# Mutational analysis of a minibinder against a bacterial SnoaL-like protein

The starting design was an 80-residue minibinder that set two helices, and the loop between them, against a bacterial SnoaL-like domain-containing protein. Binding was never measured: every structure and outcome described here was computed by a predictive model.

Target sequence: MYHRIVRSRVLATFAHLNSHDYRSVVDTFSPHITHRFAGDHALGGMRHSRTAAQRWYERLFRLFPDLRFFVENIVVAGLPHHTQVAVQFRVELTDPVGERYENRVAQLIRIKWGKIVHIDLYEDTSKLVRLLTMLSDCGTTEASAAPITD

Starting binder sequence: DDEEEDKEIFEFIKEQLEEQQKAYNEHKDEIEEFGPDAIFFGFDYPIDINDPEVKEEVLEYRPEYREEVEKAFEEIKKSQ

Predicted complex (target, then binder):
């Protein structure tokens, strides 16, 4: 029962992201969430607040307004005081020269008492950095900005 | 519906508080001597809900359910 509800809630966050409703996603976060995306780039670093995490999603959708998420696997373990979730998903978007871009992502989530307290994101970083460089070369200066941290 | 599923999670949290204390008490000596990983492999370990930090943590993460959380902890305390 519990793990199925957790799985359903995690799937719902991806549905929200696919409709660009990142505010509903951030509402599931603890105020003290730690949010990390691996790598030294504009989307990298670690956030230590819900407010900083929201700014990260705002940047994500400014950089990639047509970004789509496709969940491929979810694994849930633990109880309400210590729940761990691993998600495998694929992202797709159109790059600055009109070609289809995709990347595969591993997302580790920790949940306490029904709130997300930690997100740790990994993908093919060299592929992402090449995409961000293309955006910067085309005039999108936020693609080369410092990571959002606090 | 996100609100309905969130409420279902909270109802499950309330049901689990009593079950967690029972499980903790059944393994208390082992948990206190060796840590929860010795018994539960780090994922499903029970917690001592009589630890005041547990109630405070639940209230911190679920402030919208404050009254229900307070009542749940009082009821469990009375049943001990």
């Amino acid at each position: 029962m519990y793990h199925r509800i957790v799985r359903s809630r995690v799937l719902a966050t991806f549905a929200h992201l696919n409709s660009h409703d990142y505010r509903s996603v951030v509402d599931t976060f603890s105020p003290h969430i730690t949010h990390r995306f691996a790598g030294d780039h504009a989307l990298g670093g670690m956030r230590h607040s819900r407010t900083a995490a929201q700014r990260w999603y705002e940047r994500l959708f400014r950089l990639f307004p047509d970004l789509r998420f496709f969940v491929e696997n979810i694994v849930v373990a633990g109880l309400p005081h210590h729940t761990q979730v691993a998600v495998q998903f694929r992202v797709e978007l159109t790059d600055p020269v009109g070609e289809r871009y995709e990347n595969r992502v591993a997302q580790l989530i920790r949940i306490k008492w029904g709130k997300i307290v930690h997100i740790d994101l990994y993908e093919d970083t060299s592929k992402l950095v090449r995409l961000l460089t293309m955006l910067s070369d085309c005039g999108t200066t936020e693609a080369s900005a410092a990571p959002i941290t606090d | 519906d996100d609100e309905e599923e969130d409420k279902e999670i909270f109802e499950f949290i309330k049901e689990q508080l009593e079950e967690q204390q029972k499980a903790y008490n059944e393994h208390k000596d082992e948990i206190e001597e060796f840590g929860p990983d010795a018994i539960f492999f780090g994922f499903d370990y029970p917690i001592d809900i009589n630890d005041p930090e547990v109630k405070e943590e639940v209230l911190e993460y679920r402030p919208e359910y404050r009254e229900e959380v307070e009542k749940a902890f009082e009821e469990i305390k009375k049943s001990q």

The binder's first helix ran along the target helix bearing Tyr2, Ile5, Ser8, Arg9 and His16, and continued toward the target loop around Pro80 and His81. The binder's connecting loop also met that region, while its second helix lay against another target loop carrying Lys112 and Trp113. Each trial mutated the incumbent, meaning the best binder so far, and was compared with it.

Trial 1. Asp44Glu left predicted binding about the same. In the binder's connecting loop, Asp44 had formed a hydrogen bond to the backbone of target Gly78. The longer glutamate kept the charge but only grazed Gly78 and Leu79, suggesting that the bond had contributed little. The mutation was not kept.

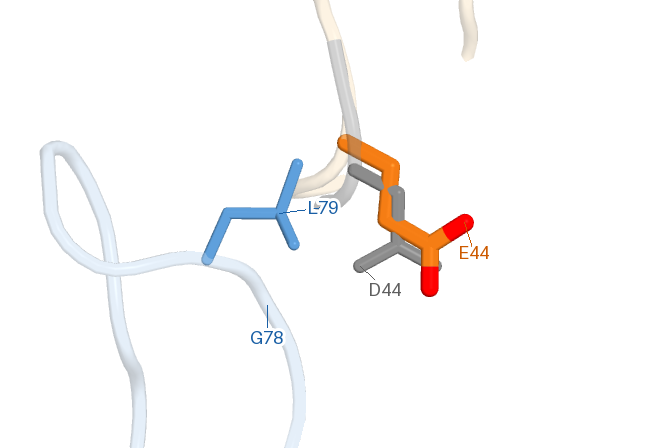
Asp44Glu beside target Gly78 and Leu79, with the old side chain in gray, the new one in orange and target residues in blue. In every panel, a dashed line is a polar contact in that particular model; the text counts only contacts that most of the models share.

Trial 2. With Phe43Leu, predicted binding was essentially unchanged. The phenylalanine, in the same binder loop, had rested against target Ala77 and Gln84, whereas the smaller leucine scarcely reached Gln84. The aromatic ring appeared dispensable, but replacing it offered no advantage, and Phe43 stayed.

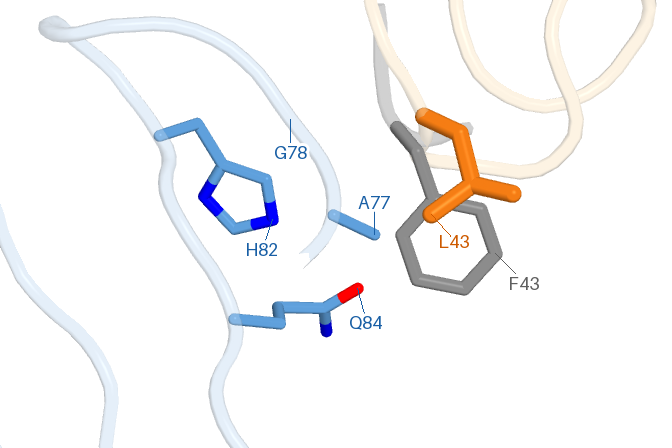
Phe43Leu with target Ala77, Gly78, His82 and Gln84.

Trial 3. Glu57Tyr made predicted binding weaker. From the binder's second helix, Glu57 had lain against target Lys112 and Trp113, forming a salt bridge with the first and a hydrogen bond with the second. The variant could not be placed reliably, so its contacts were unknown. Losing the negative charge opposite the lysine was a plausible cause, and the mutation was dropped.

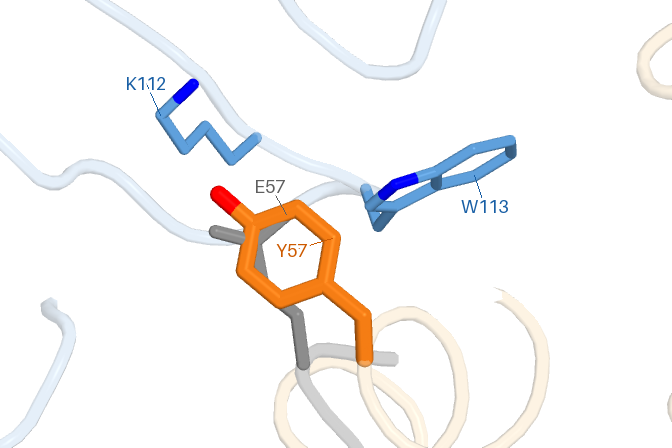
Glu57Tyr beside target Lys112 and Trp113.

Trial 4. Predicted binding held roughly level with Ile13Ala. Ile13, in the binder's first helix, had touched target Pro80 and Trp113; alanine reached only Pro80. Elsewhere, hydrogen bonds to target Ser8 and His16 disappeared, while binder Glu5 gained a salt bridge to target Arg9 and binder Phe12 and Gln16 met target Leu79. These shifts may have offset one another. The incumbent stood.

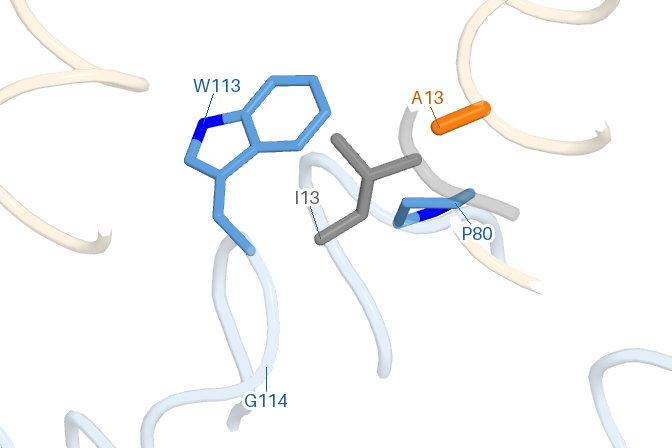
Ile13Ala with target Pro80, Trp113 and Gly114.

Trial 5. Asp2Trp made no appreciable difference to predicted binding. At the start of the binder's first helix, Asp2 had hydrogen-bonded to target His16. Tryptophan instead spread across target Arg9, Ala12, Thr13, His16 and Thr28. The added surface may only have made up for the lost polar interaction, and the mutation was not adopted.

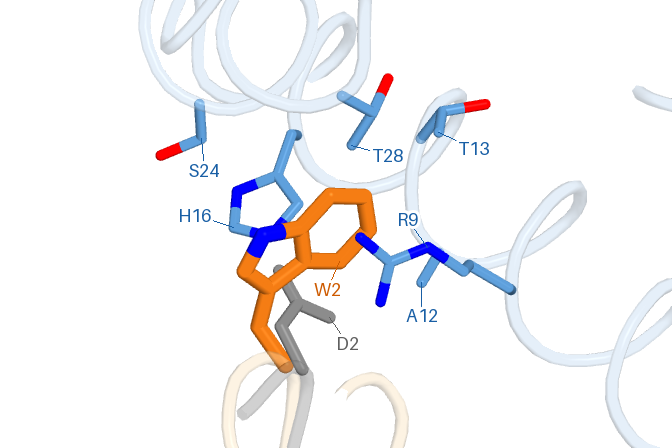
Asp2Trp among target Arg9, Ala12, Thr13, His16, Ser24 and Thr28.

Trial 6. Glu8Asp and Glu57Arg together gave weaker predicted binding. Binder Glu8, in the first helix, had only brushed target Ile5, whereas Glu57 had engaged target Lys112 and Trp113. No dependable bound arrangement emerged. Putting a positive arginine opposite the lysine seemed the likelier problem, although neither mutation was tested alone. Both were discarded.

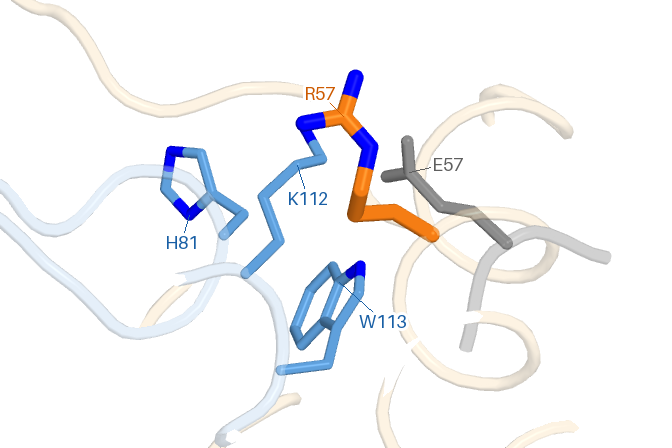
Glu57Arg near target His81, Lys112 and Trp113, with the variant laid onto the earlier design's pose.

Trial 7. Gln20Tyr made predicted binding stronger. Gln20, farther along the binder's first helix, had made only glancing contact with target Leu79 and His81. Tyrosine settled against both and against target Trp113, and hydrogen-bonded to the backbone and side chain of His81. Its broad ring and polar hydroxyl probably suited a site offering both nonpolar surface and bonding partners, even though binder Tyr45 lost its packing against target His81 and His82. This variant became the incumbent.

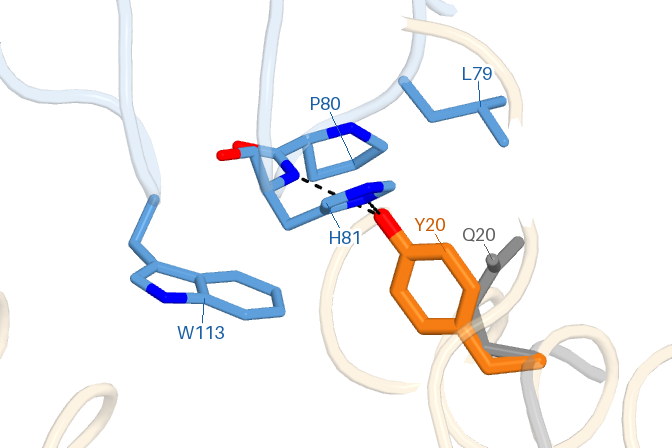
Gln20Tyr with target Leu79, Pro80, His81 and Trp113.

Trial 8. With Asp2Leu, predicted binding was stronger. In the incumbent, binder Asp2 had formed a salt bridge with target Arg9 and a hydrogen bond with His16. Leucine exchanged these for close contact with target Arg9, Ala12, Thr13, His16, Ser24 and Thr28. Because tryptophan had covered much of this patch without benefit, albeit before Tyr20 was present, the gain may have reflected leucine's compact shape as well as its nonpolar character. Leu2 was carried forward with Tyr20.

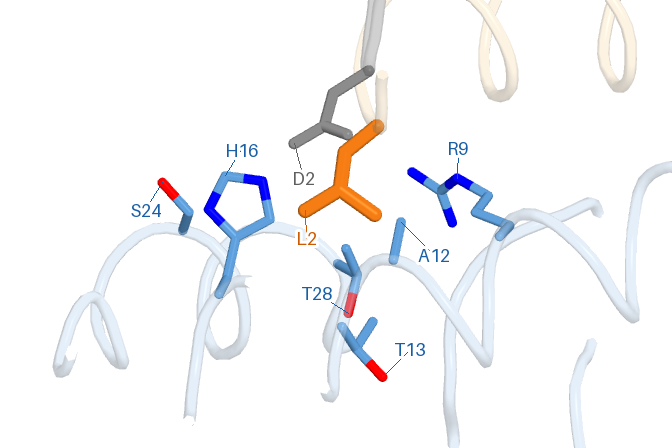
Asp2Leu among target Arg9, Ala12, Thr13, His16, Ser24 and Thr28.

Trial 9. Glu5Asp combined with Glu8Leu gave stronger predicted binding. Both lay in the binder's first helix. Asp5 preserved the hydrogen bond to target Ser8, added one to the backbone of Arg9 and came against Ile5. Leu8 touched target Ile5, as Glu8 had in the incumbent, but offered it a nonpolar partner. Binder Ile9 also reached target Tyr2. Either the shorter acid or the better hydrophobic match could have been responsible, and both mutations joined the incumbent.

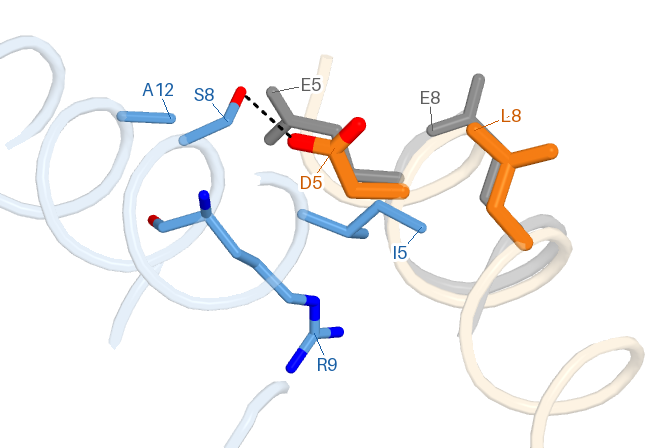
Glu5Asp and Glu8Leu with target Ile5, Ser8, Arg9 and Ala12.

Trial 10. Ile13Gln with Phe43Arg made predicted binding much weaker. Binder Gln13 still touched target Pro80 and Trp113, but brought a polar amide to their largely nonpolar rings. Binder Phe43 had by now been resting on target His82 and Gln84, whereas arginine only skimmed His82. Binder Leu2 also lost part of its hold on the target. Added polarity at either mutated site could have been costly, but the effects could not be separated. Neither mutation was kept.

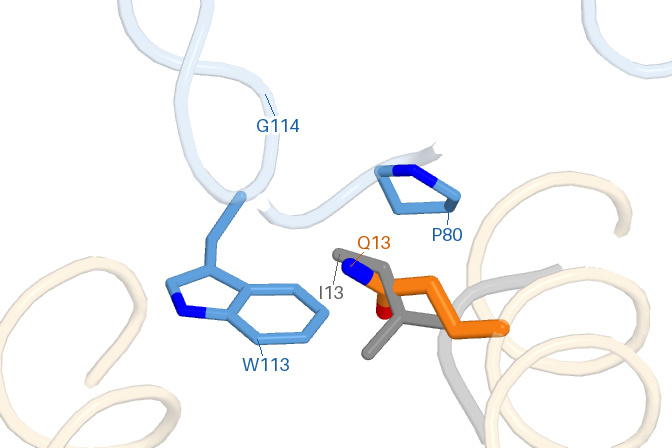
Ile13Gln beside target Pro80, Trp113 and Gly114.

Trial 11. After Tyr61His, predicted binding was comparable to the incumbent's. Tyr61, in the binder's second helix, had contacted target Ser30, Lys112, Trp113, Lys115 and Val117. The smaller histidine ring retained the lysines and the tryptophan, which suggested that reaching Ser30 and Val117 mattered little. Tyr61 remained in place.

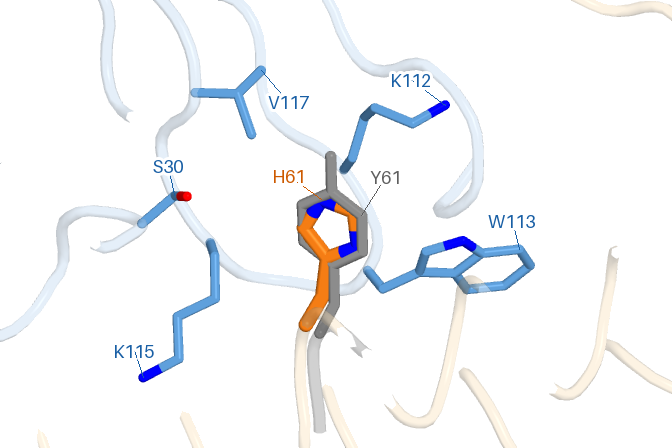
Tyr61His with target Ser30, Lys112, Trp113, Lys115 and Val117.

Trial 12. Ile9Gln led to far weaker predicted binding. Like isoleucine, glutamine at this first-helix position touched target Tyr2 and Ile5, and it added a hydrogen bond to target Arg9. However, binder Leu2 and Asp5 lost their own hydrogen bonds to that arginine, and Asp5 drew away from Ile5. The new bond probably could not repay the cost of placing an amide in a hydrophobic contact and disturbing its neighbors. Ile9 was retained.

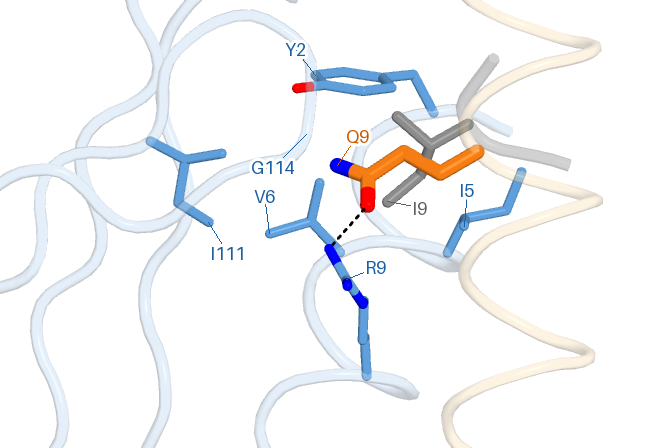
Ile9Gln among target Tyr2, Ile5, Val6, Arg9, Ile111 and Gly114.

Trial 13. When Leu8Ser and Val58Thr were made together, predicted binding was much weaker. Binder Leu8 had leaned on target Ile5, and Val58, in the second helix, on target Trp113. The variant's position on the target was too uncertain to read new contacts. Each mutation put a hydroxyl into a nonpolar contact, so either or both might have done the damage. The pair was set aside.

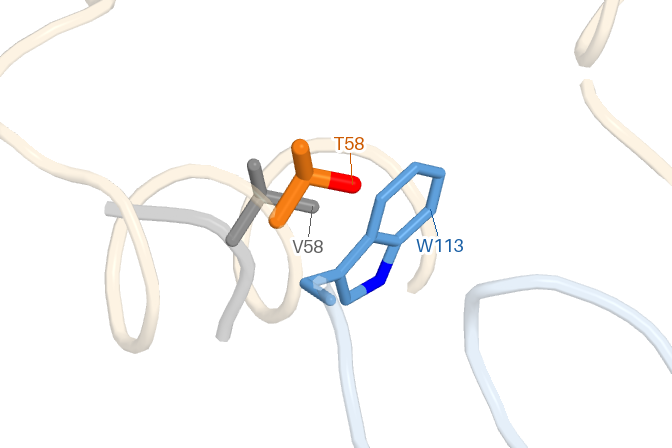
Val58Thr beside target Trp113.

Trial 14. Gln16Lys paired with Arg62Gln left predicted binding far weaker. In the binder's first helix, Gln16 had lightly touched target Leu79 and Pro80, and lysine made fuller contact with Pro80. Just beyond the second helix, Gln62 kept the arginine's hydrogen bond to the backbone of target Trp113 but lost its packing against Trp113 and Lys115. Some contacts with target Arg9 also lapsed. The lost packing may have outweighed any relief from removing a positive charge beside Lys115, though the new lysine could also have been responsible. The incumbent was unchanged.

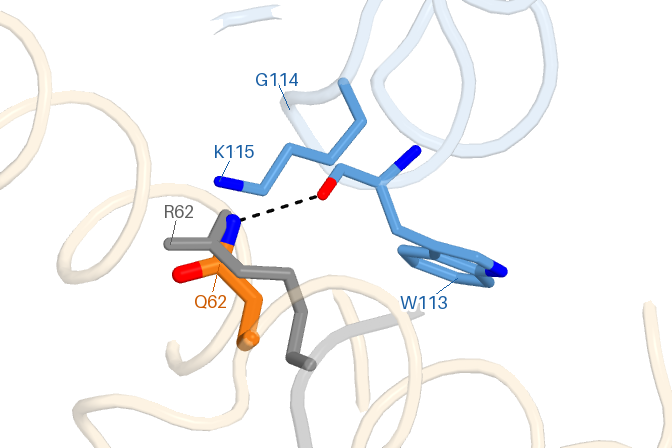
Arg62Gln with target Trp113, Gly114 and Lys115.

Trial 15. Glu57Trp produced much weaker predicted binding. The variant had no trustworthy placement, so the explanation rested on what was removed: the binder glutamate's salt bridge to target Lys112 and hydrogen bond to Trp113. Like tyrosine and arginine, tryptophan was bulkier and lacked a negative charge, consistent with a preference for an acid here. Glu57 stayed.

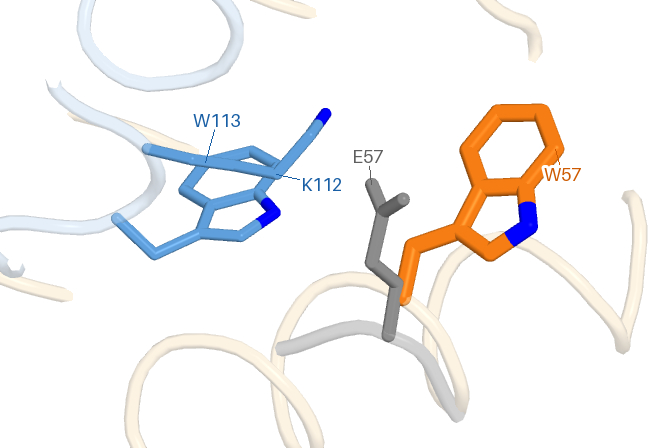
Glu57Trp near target Lys112 and Trp113, with the variant superimposed on the earlier design's pose.

Trial 16. With Ile13Tyr and Phe43Gln, predicted binding was far weaker. Binder Ile13 had sat against target Pro80 and Trp113, and binder Phe43 against target His82 and Gln84. The modelled complex was too uncertain for its contacts to explain the result. As alanine at 13 and leucine at 43 had been tolerated earlier, crowding by tyrosine or polarity at either site seemed more likely than lost contact alone. Neither mutation was carried forward.

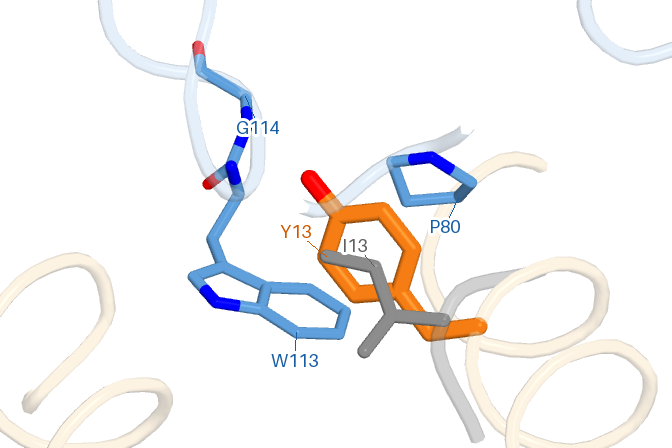
Ile13Tyr with target Pro80, Trp113 and Gly114.

The best design overall was the incumbent from trial 9, carrying Asp2Leu, Glu5Asp, Glu8Leu and Gln20Tyr, all in the first helix. Its predicted binding was far stronger than that of the starting design, and its interface was modelled with confidence.

Final binder sequence: DLEEDDKLIFEFIKEQLEEYQKAYNEHKDEIEEFGPDAIFFGFDYPIDINDPEVKEEVLEYRPEYREEVEKAFEEIKKSQ

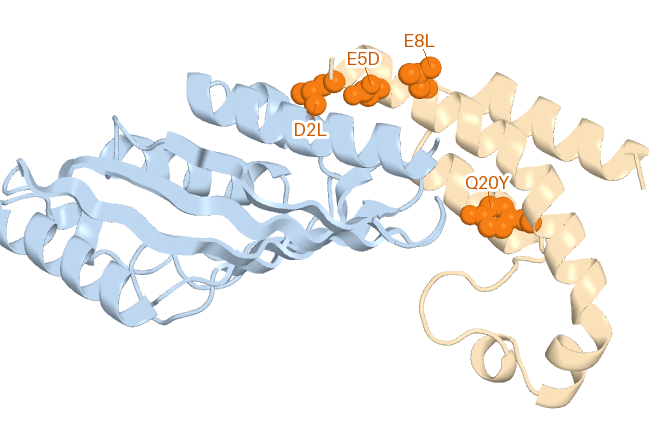
The whole final complex, with the target in pale blue, the binder in pale orange and the side chains that differ from the start as orange spheres.

Along the target's helical surface, the predictions favored aliphatic binder side chains: leucine at 2 for the patch around target Ala12, His16 and Thr28, and isoleucine at 9 against target Tyr2 and Ile5. Binder Asp5 and Leu8 were favored as a pair, supplying hydrogen bonds to target Ser8 and Arg9 and nonpolar cover for Ile5. At the target's loops, they favored tyrosine at binder position 20, bonding to target His81 while touching Leu79 and Trp113, and glutamate at 57 opposite target Lys112. Binder Val58 and Arg62 also flanked target Trp113 and seemed worth preserving, although that evidence came only from paired mutations.

The predictions argued most directly against a polar amide at binder position 9 and an aromatic residue at 57. Less certainly, they disfavored a positive charge at 57 and polar replacements at 13 and 43, where smaller nonpolar residues were tolerated. Positions 44 and 61 accepted conservative changes with little predicted effect.